Designing a minibinder for a CopG family regulator

An arginine stands out at this site on the target, a bacterial CopG family transcriptional regulator. It sits between a glycine and a methionine on a beta strand, and the starting 93-residue minibinder hydrogen bonds to both its backbone and its side chain.

Target sequence: MEQRIGIVAIIIDRPASVADVNLILHEHADLIVGRMGLPKAAPGIAVISLVVLGYQDKISSLSGKLGQVSGVVCNTVYSKHRVDA

Starting binder: DEEFYADLGEDFEKVVVELPGGQKLYIQVRKKYYKKIYKILKKKAKSPKLKKAVKKAEKKDNKALILYLFIAFLINGGEDVELDEEEVEAFLQ

Co-folded model of the target and the binder:
Amino acid sequence: MEQRIGIVAIIIDRPASVADVNLILHEHADLIVGRMGLPKAAPGIAVISLVVLGYQDKISSLSGKLGQVSGVVCNTVYSKHRVDA
Amino acid sequence: DEEFYADLGEDFEKVVVELPGGQKLYIQVRKKYYKKIYKILKKKAKSPKLKKAVKKAEKKDNKALILYLFIAFLINGGEDVELDEEEVEAFLQ
Repeated sequence: MEQRIGIVAIIIDRPASVADVNLILHEHADLIVGRMGLPKAAPGIAVISLVVLGYQDKISSLSGKLGQVSGVVCNTVYSKHRVDA
Repeated sequence: DEEFYADLGEDFEKVVVELPGGQKLYIQVRKKYYKKIYKILKKKAKSPKLKKAVKKAEKKDNKALILYLFIAFLINGGEDVELDEEEVEAFLQ
């Protein structure tokens, strides 16, 4: 089974939800290569982009958990590059 | 501000970049992993501006810039990326 590298784009339109997002990221830190964000991309809107590396089911689980947080929308874009196990 | 960063542990370096217009970009990058991203960008980048930015970031070991360029590359579907040179320069200080 091969690992994937990709981006999870996270849009947060409820500022109180940033803490909940960050807790999920803490719990999945092993998948994260980098995190880049703007706390105020627009009024009341934070954005976070993650670069992730891991098995696709693990990345999908992370994205699913993030999407359950109130005011959070996320989407995953995978590179075509594969990282062999 | 430290409040925006996630608690990702000691393996990550924190960097703040002030963008043109005054917004602050808060970055956490794994200290030893950026080389895989660099290799992908070096192999796949087609635009002269992107190639030049990747080379500058590698020469200066600028992990935050490499992360920024990779995100931009993938969001554009792996095509030529229109880079804002002022934003790139903000990473280089």

Nothing here is measured in a lab: the structures are predicted, and each effect is judged from the computed interface. Every mutant is made from the parent, the best binder so far.

Problem: Does the mutant with F to L at position 4 hold the target more tightly?

Solution: Seemingly not; its predicted grip stays similar, and the parent is kept. In a binder loop, F4 lies against target V18, G37, L38, P39 and I48. The smaller leucine keeps only P39 of these, plus a backbone hydrogen bond to target R35. Binder E3 takes over the backbone bond to target N22, which may compensate.

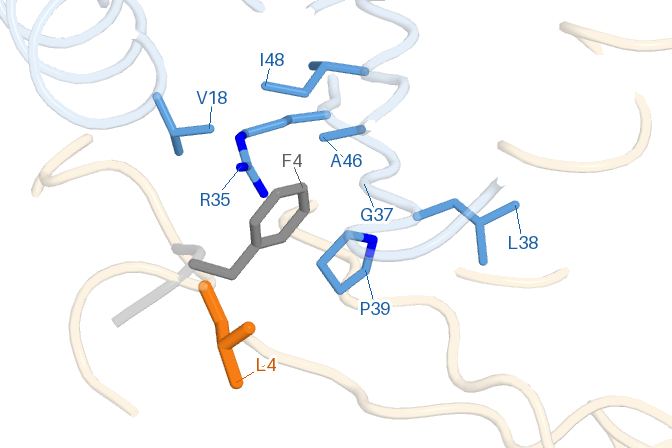
F to L at position 4, with the old side chain gray, the new one orange, and target residues including V18, R35 and P39 blue. These views use one predicted model apiece and draw its polar contacts as dashes; the discussion ignores those that don't recur across predictions.

Problem: Does F to W at position 73 gain or lose affinity?

Solution: It gains predicted affinity, and this mutant becomes the parent. Neither ring, in the binder's third helix, touches the target steadily. Binder L25 loses contact with target G37, and binder L67 with target M36, so the contacts do not explain the gain.

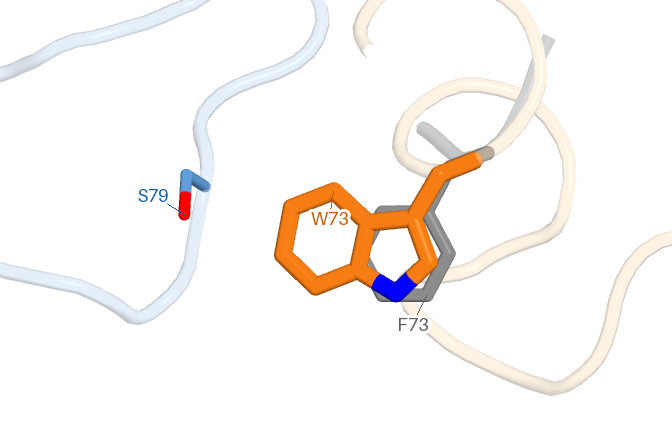
F to W at position 73, with target S79.

Problem: What happens to binding with Y to F at position 5, K to M at position 36 and I to M at position 37?

Solution: It is predicted to go up, and all three are carried forward. In the binder's first helix, K36 only grazes target V83, whereas methionine settles against it, a plausible benefit of an uncharged, greasy side chain. Binder position 37 still touches target V33, and loop position 5 stays marginal. No single mutation can be credited.

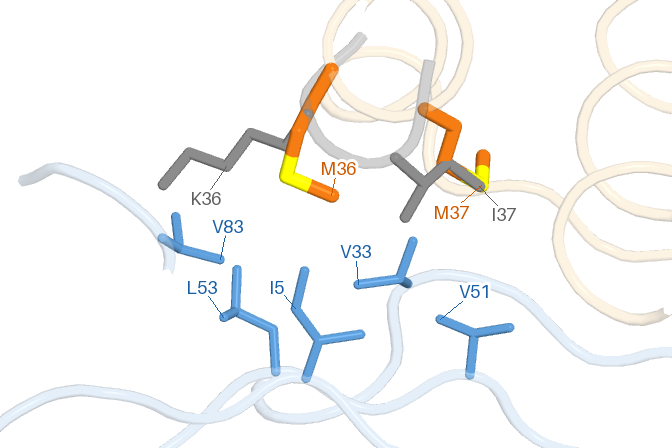
K to M at position 36 and I to M at position 37, with target V33, L53 and V83.

Problem: Would the mutant with I to V at position 66 bind less well than the parent?

Solution: No, it is expected to bind about as well, so the parent stays. Neither side chain at this third-helix position makes lasting contact with the target.

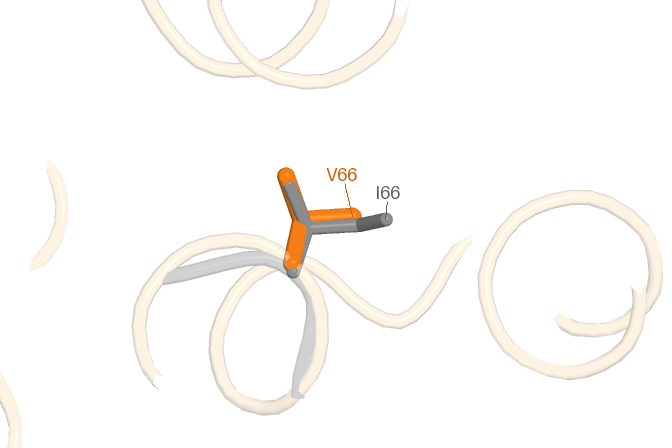
I to V at position 66, with no target residue near enough to draw.

Problem: What does Q to E at position 23 do to affinity?

Solution: It leaves predicted affinity about unchanged and is not kept. On the binder's second strand, glutamine rests on target L38. Glutamate only brushes target L38 and K40, with no evident benefit from the opposite charge nearby.

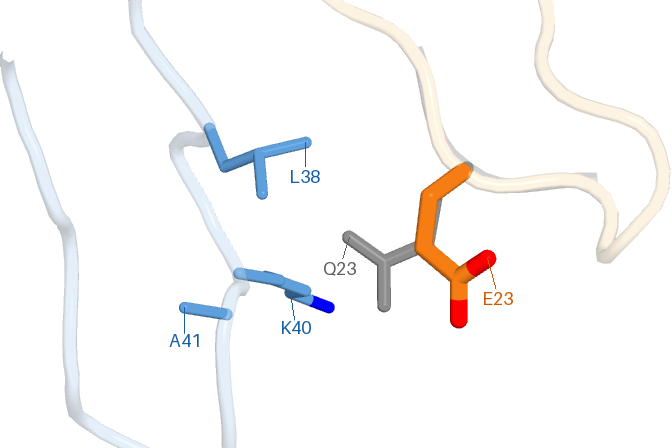
Q to E at position 23, with target L38, K40 and A41.

Problem: Does I to V at position 27 tighten the binder's hold?

Solution: Seemingly not; the modelled hold is similar, and the parent remains. Though shorter, valine on the second strand still reaches target M36, which binder L67 and F91 now touch too.

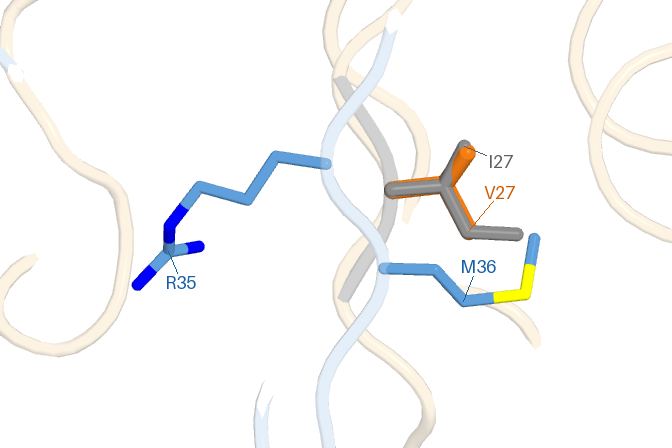
I to V at position 27, with target R35 and M36.

Problem: Is affinity gained or lost with F to L at position 12?

Solution: Neither; computed affinity is conserved, and the mutation is dropped. The ring on the binder's first strand leans on target I32. Leucine gives up that contact, suggesting it is dispensable.

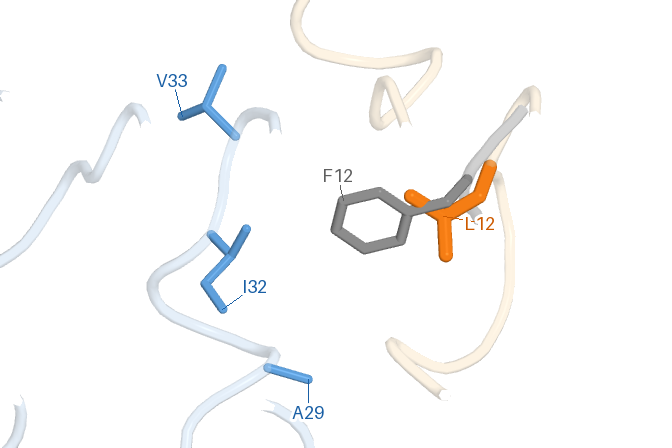
F to L at position 12, with target A29, I32 and V33.

Problem: What happens to binding with P to K at position 48, L to F at position 67 and I to A at position 71?

Solution: It is predicted to stay put, and the parent is retained. In the third helix, alanine largely gives up the contacts of binder I71 with target I7, M36, S49 and V51. Binder F67 keeps target G34 and V51 and adds R35 and M36, so the larger residue may offset the smaller. Binder position 48 has no steady contact either way.

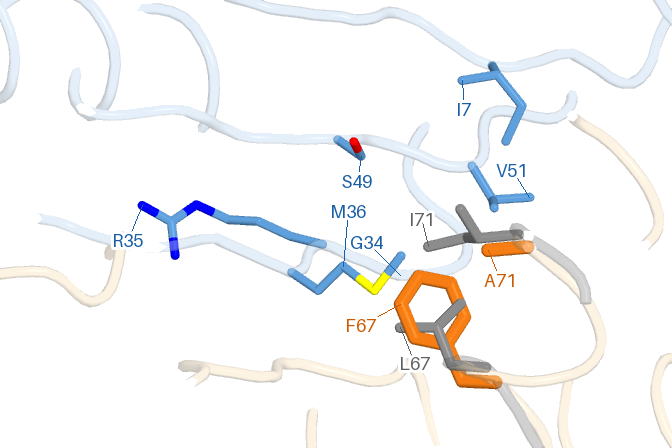
L to F at position 67 and I to A at position 71, with target I7, G34, M36 and V51.

Problem: Would the mutant with L to M at position 25, Y to G at position 26 and L to D at position 67 bind less well?

Solution: Yes, it is predicted to bind less well, and it is set aside. On the second strand, glycine keeps the backbone bond to target G37 but lacks the ring that covers target P39. Binder M25 still touches target M36 and L38. Aspartate loses target V51 and brings charge to a nonpolar patch. The missing ring or the added charge could be responsible, but neither is tested alone.

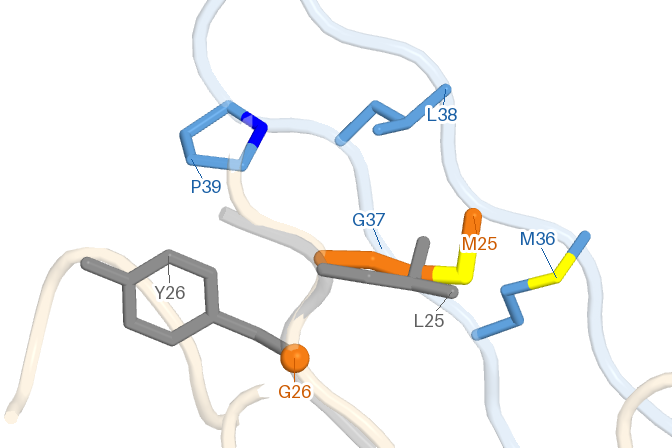
L to M at position 25 and Y to G at position 26, with target M36, G37, L38 and P39.

Problem: What does Y to F at position 26 do to affinity?

Solution: It leaves computed affinity much the same, so tyrosine stays. Phenylalanine preserves both the backbone bond to target G37 and the ring contact with target P39, implying that the hydroxyl adds little.

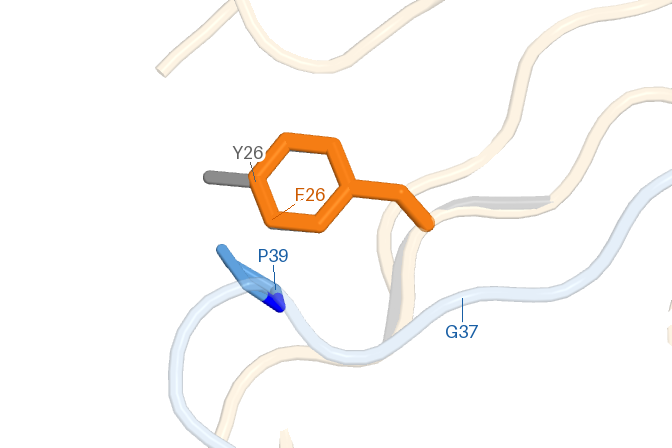
Y to F at position 26, with target G37 and P39.

Problem: Is the grip tighter with I to Q at position 71, L to M at position 74 and I to V at position 75?

Solution: Seemingly not; the predicted grip is similar, and the parent stands. Along the third helix, glutamine keeps target I7 and M36, loses V51 and hydrogen bonds to S49. Methionine extends to target I5 and G6, while valine recedes from target I7. The gains and losses may cancel.

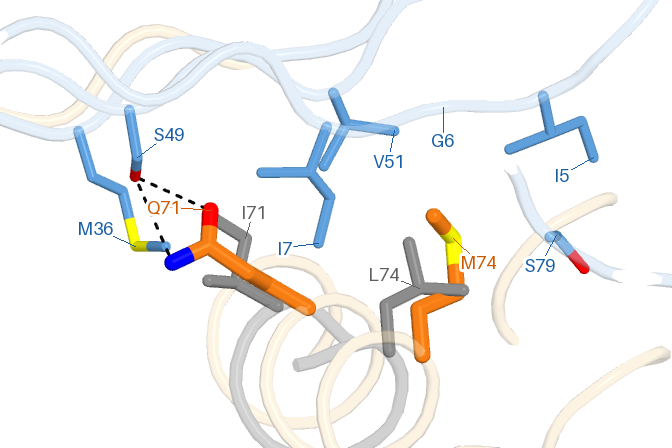
I to Q at position 71 and L to M at position 74, with target I5, I7, M36 and S49.

Problem: Does D to Q at position 7 gain or lose affinity?

Solution: Neither; modelled affinity is conserved, and the parent is unchanged. This loop residue bonds to target H26 through its backbone, which probably explains why either side chain serves.

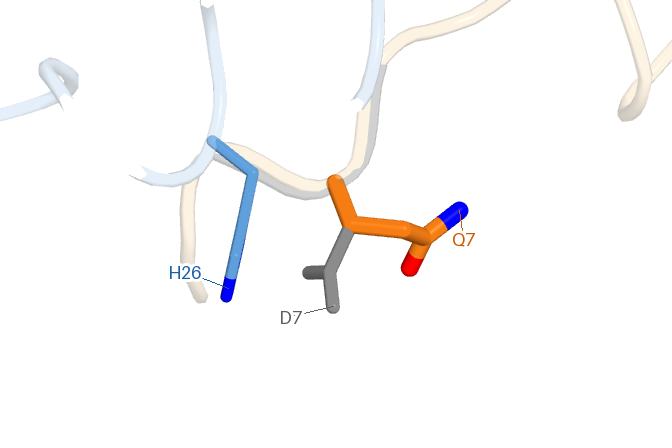
D to Q at position 7, with target H26.

Problem: What happens to binding with Y to N at position 26, K to T at position 44 and Y to V at position 68?

Solution: It is expected to go down, and the mutant is discarded. Asparagine keeps the backbone bond to target G37 but loses P39. Valine in the third helix scarcely reaches target M36, where tyrosine rests, and threonine in the first helix loses a faint contact with target H81. The echo of the glycine mutant suggests that the ring at binder position 26 matters, though other mutations accompany both.

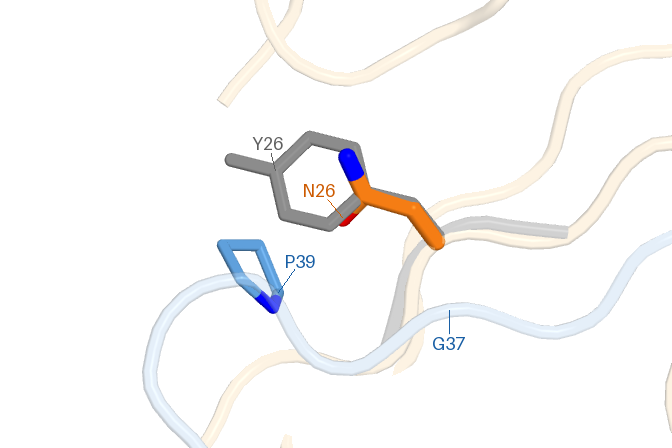
Y to N at position 26, with target G37 and P39.

Problem: Would the mutant with F to I at position 4, L to N at position 25 and I to F at position 71 bind less well?

Solution: No, it is predicted to bind about as well, and the parent is kept. Binder I4 loses the ring's packing but retains the backbone bond to target R35. Binder N25 leaves target M36 and hydrogen bonds to the backbone of target G37, perhaps compensating. Binder F71 meets the same residues as isoleucine.

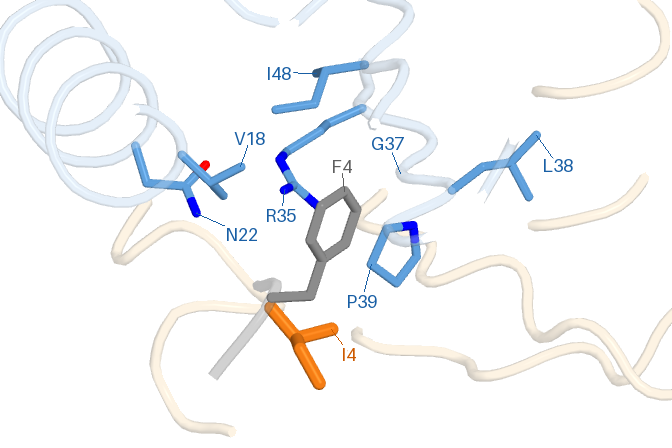
F to I at position 4, with target V18, N22, R35 and P39.

Problem: What does L to F at position 8 do to affinity?

Solution: It leaves predicted affinity about level and is not adopted. This loop leucine touches target L25, I32 and R35, and the ring adds target H26 and A29. Binder A6 loses target L25, however, so packing may be redistributed more than improved.

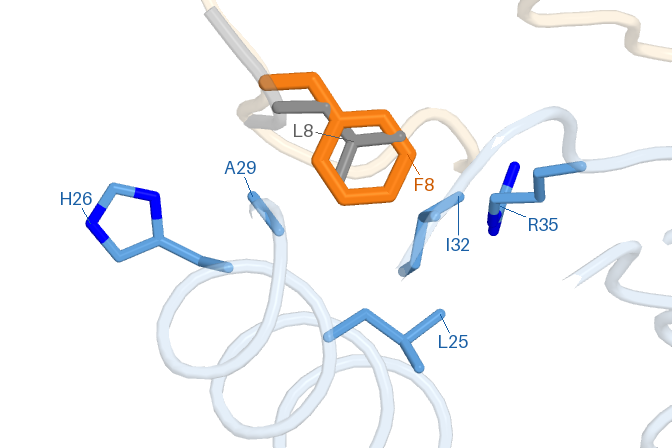
L to F at position 8, with target L25, H26, A29, I32 and R35.

Problem: Does the mutant with F to L at position 4, R to I at position 30 and Y to W at position 33 hold on more tightly?

Solution: Seemingly not; its predicted grip loosens greatly, and the parent stays. On the second strand, binder R30 hydrogen bonds to the backbone of target A29 and I32. Isoleucine's side chain cannot do this, although backbone pairing with target V33 survives. Tryptophan in the first helix keeps tyrosine's contacts with target V33 and L53. Since leucine at position 4 is tolerated in the starting binder, the lost arginine bonds are the likeliest cause, but tryptophan's bulk or the combination could contribute.

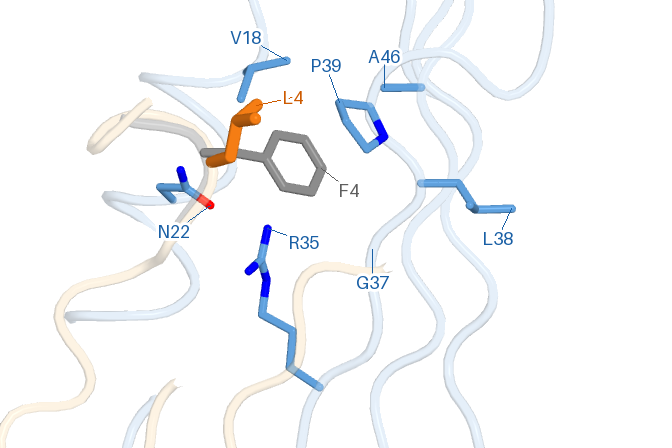
F to L at position 4, with target V18, N22, R35 and P39.

Problem: Is affinity gained or lost with Q to E at position 23, L to F at position 50 and I to K at position 71?

Solution: Neither; computed affinity is conserved, and the parent remains. Lysine loses target I7 and M36 but lies along V51 and hydrogen bonds to S49, which may help accommodate its charge. Glutamate again only skims target L38, and binder position 50, in the second helix, makes no lasting contact.

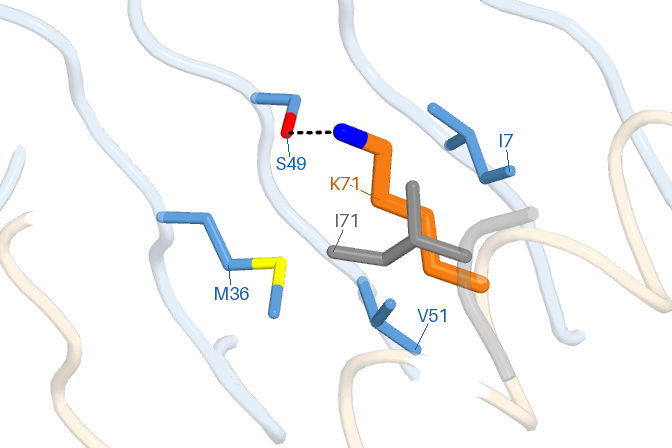
I to K at position 71, with target I7, M36, S49 and V51.

The best design overall carries Y to F at position 5, K to M at position 36, I to M at position 37 and F to W at position 73. Its interface is modelled with confidence, and it is predicted to bind better than the starting binder.

Final binder: DEEFFADLGEDFEKVVVELPGGQKLYIQVRKKYYKMMYKILKKKAKSPKLKKAVKKAEKKDNKALILYLFIAWLINGGEDVELDEEEVEAFLQ

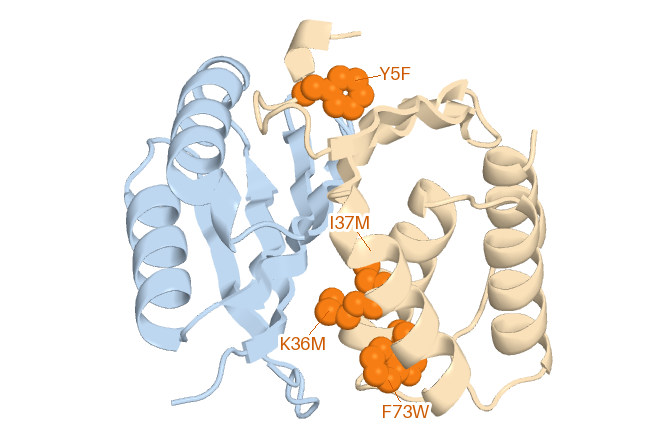
The final complex, with the target pale blue, the binder pale orange, and side chains that differ from the start as orange spheres.

For this target, the predictions favor a binder strand that pairs through the backbone of positions 26, 28 and 30 with target G37, R35 and V33. They favor an aromatic ring at binder position 26, over target P39, and arginine at position 30 to bond with the target backbone. Beside the strand, they favor nonpolar or aromatic side chains at binder positions 67 and 68, against target V51 and M36. The predicted gains come from binder W73, for reasons the contacts leave open, and from binder F5, M36 and M37 as a group.

Binder positions 4 and 71 appear tolerant despite their broad contacts, and position 71 even accepts polar side chains that reach target S49. The changes to avoid, each inferred from combined mutations, are removing the ring at binder position 26, putting aspartate at 67, shrinking the tyrosine at 68 and, above all, replacing R30 with a nonpolar residue while enlarging Y33.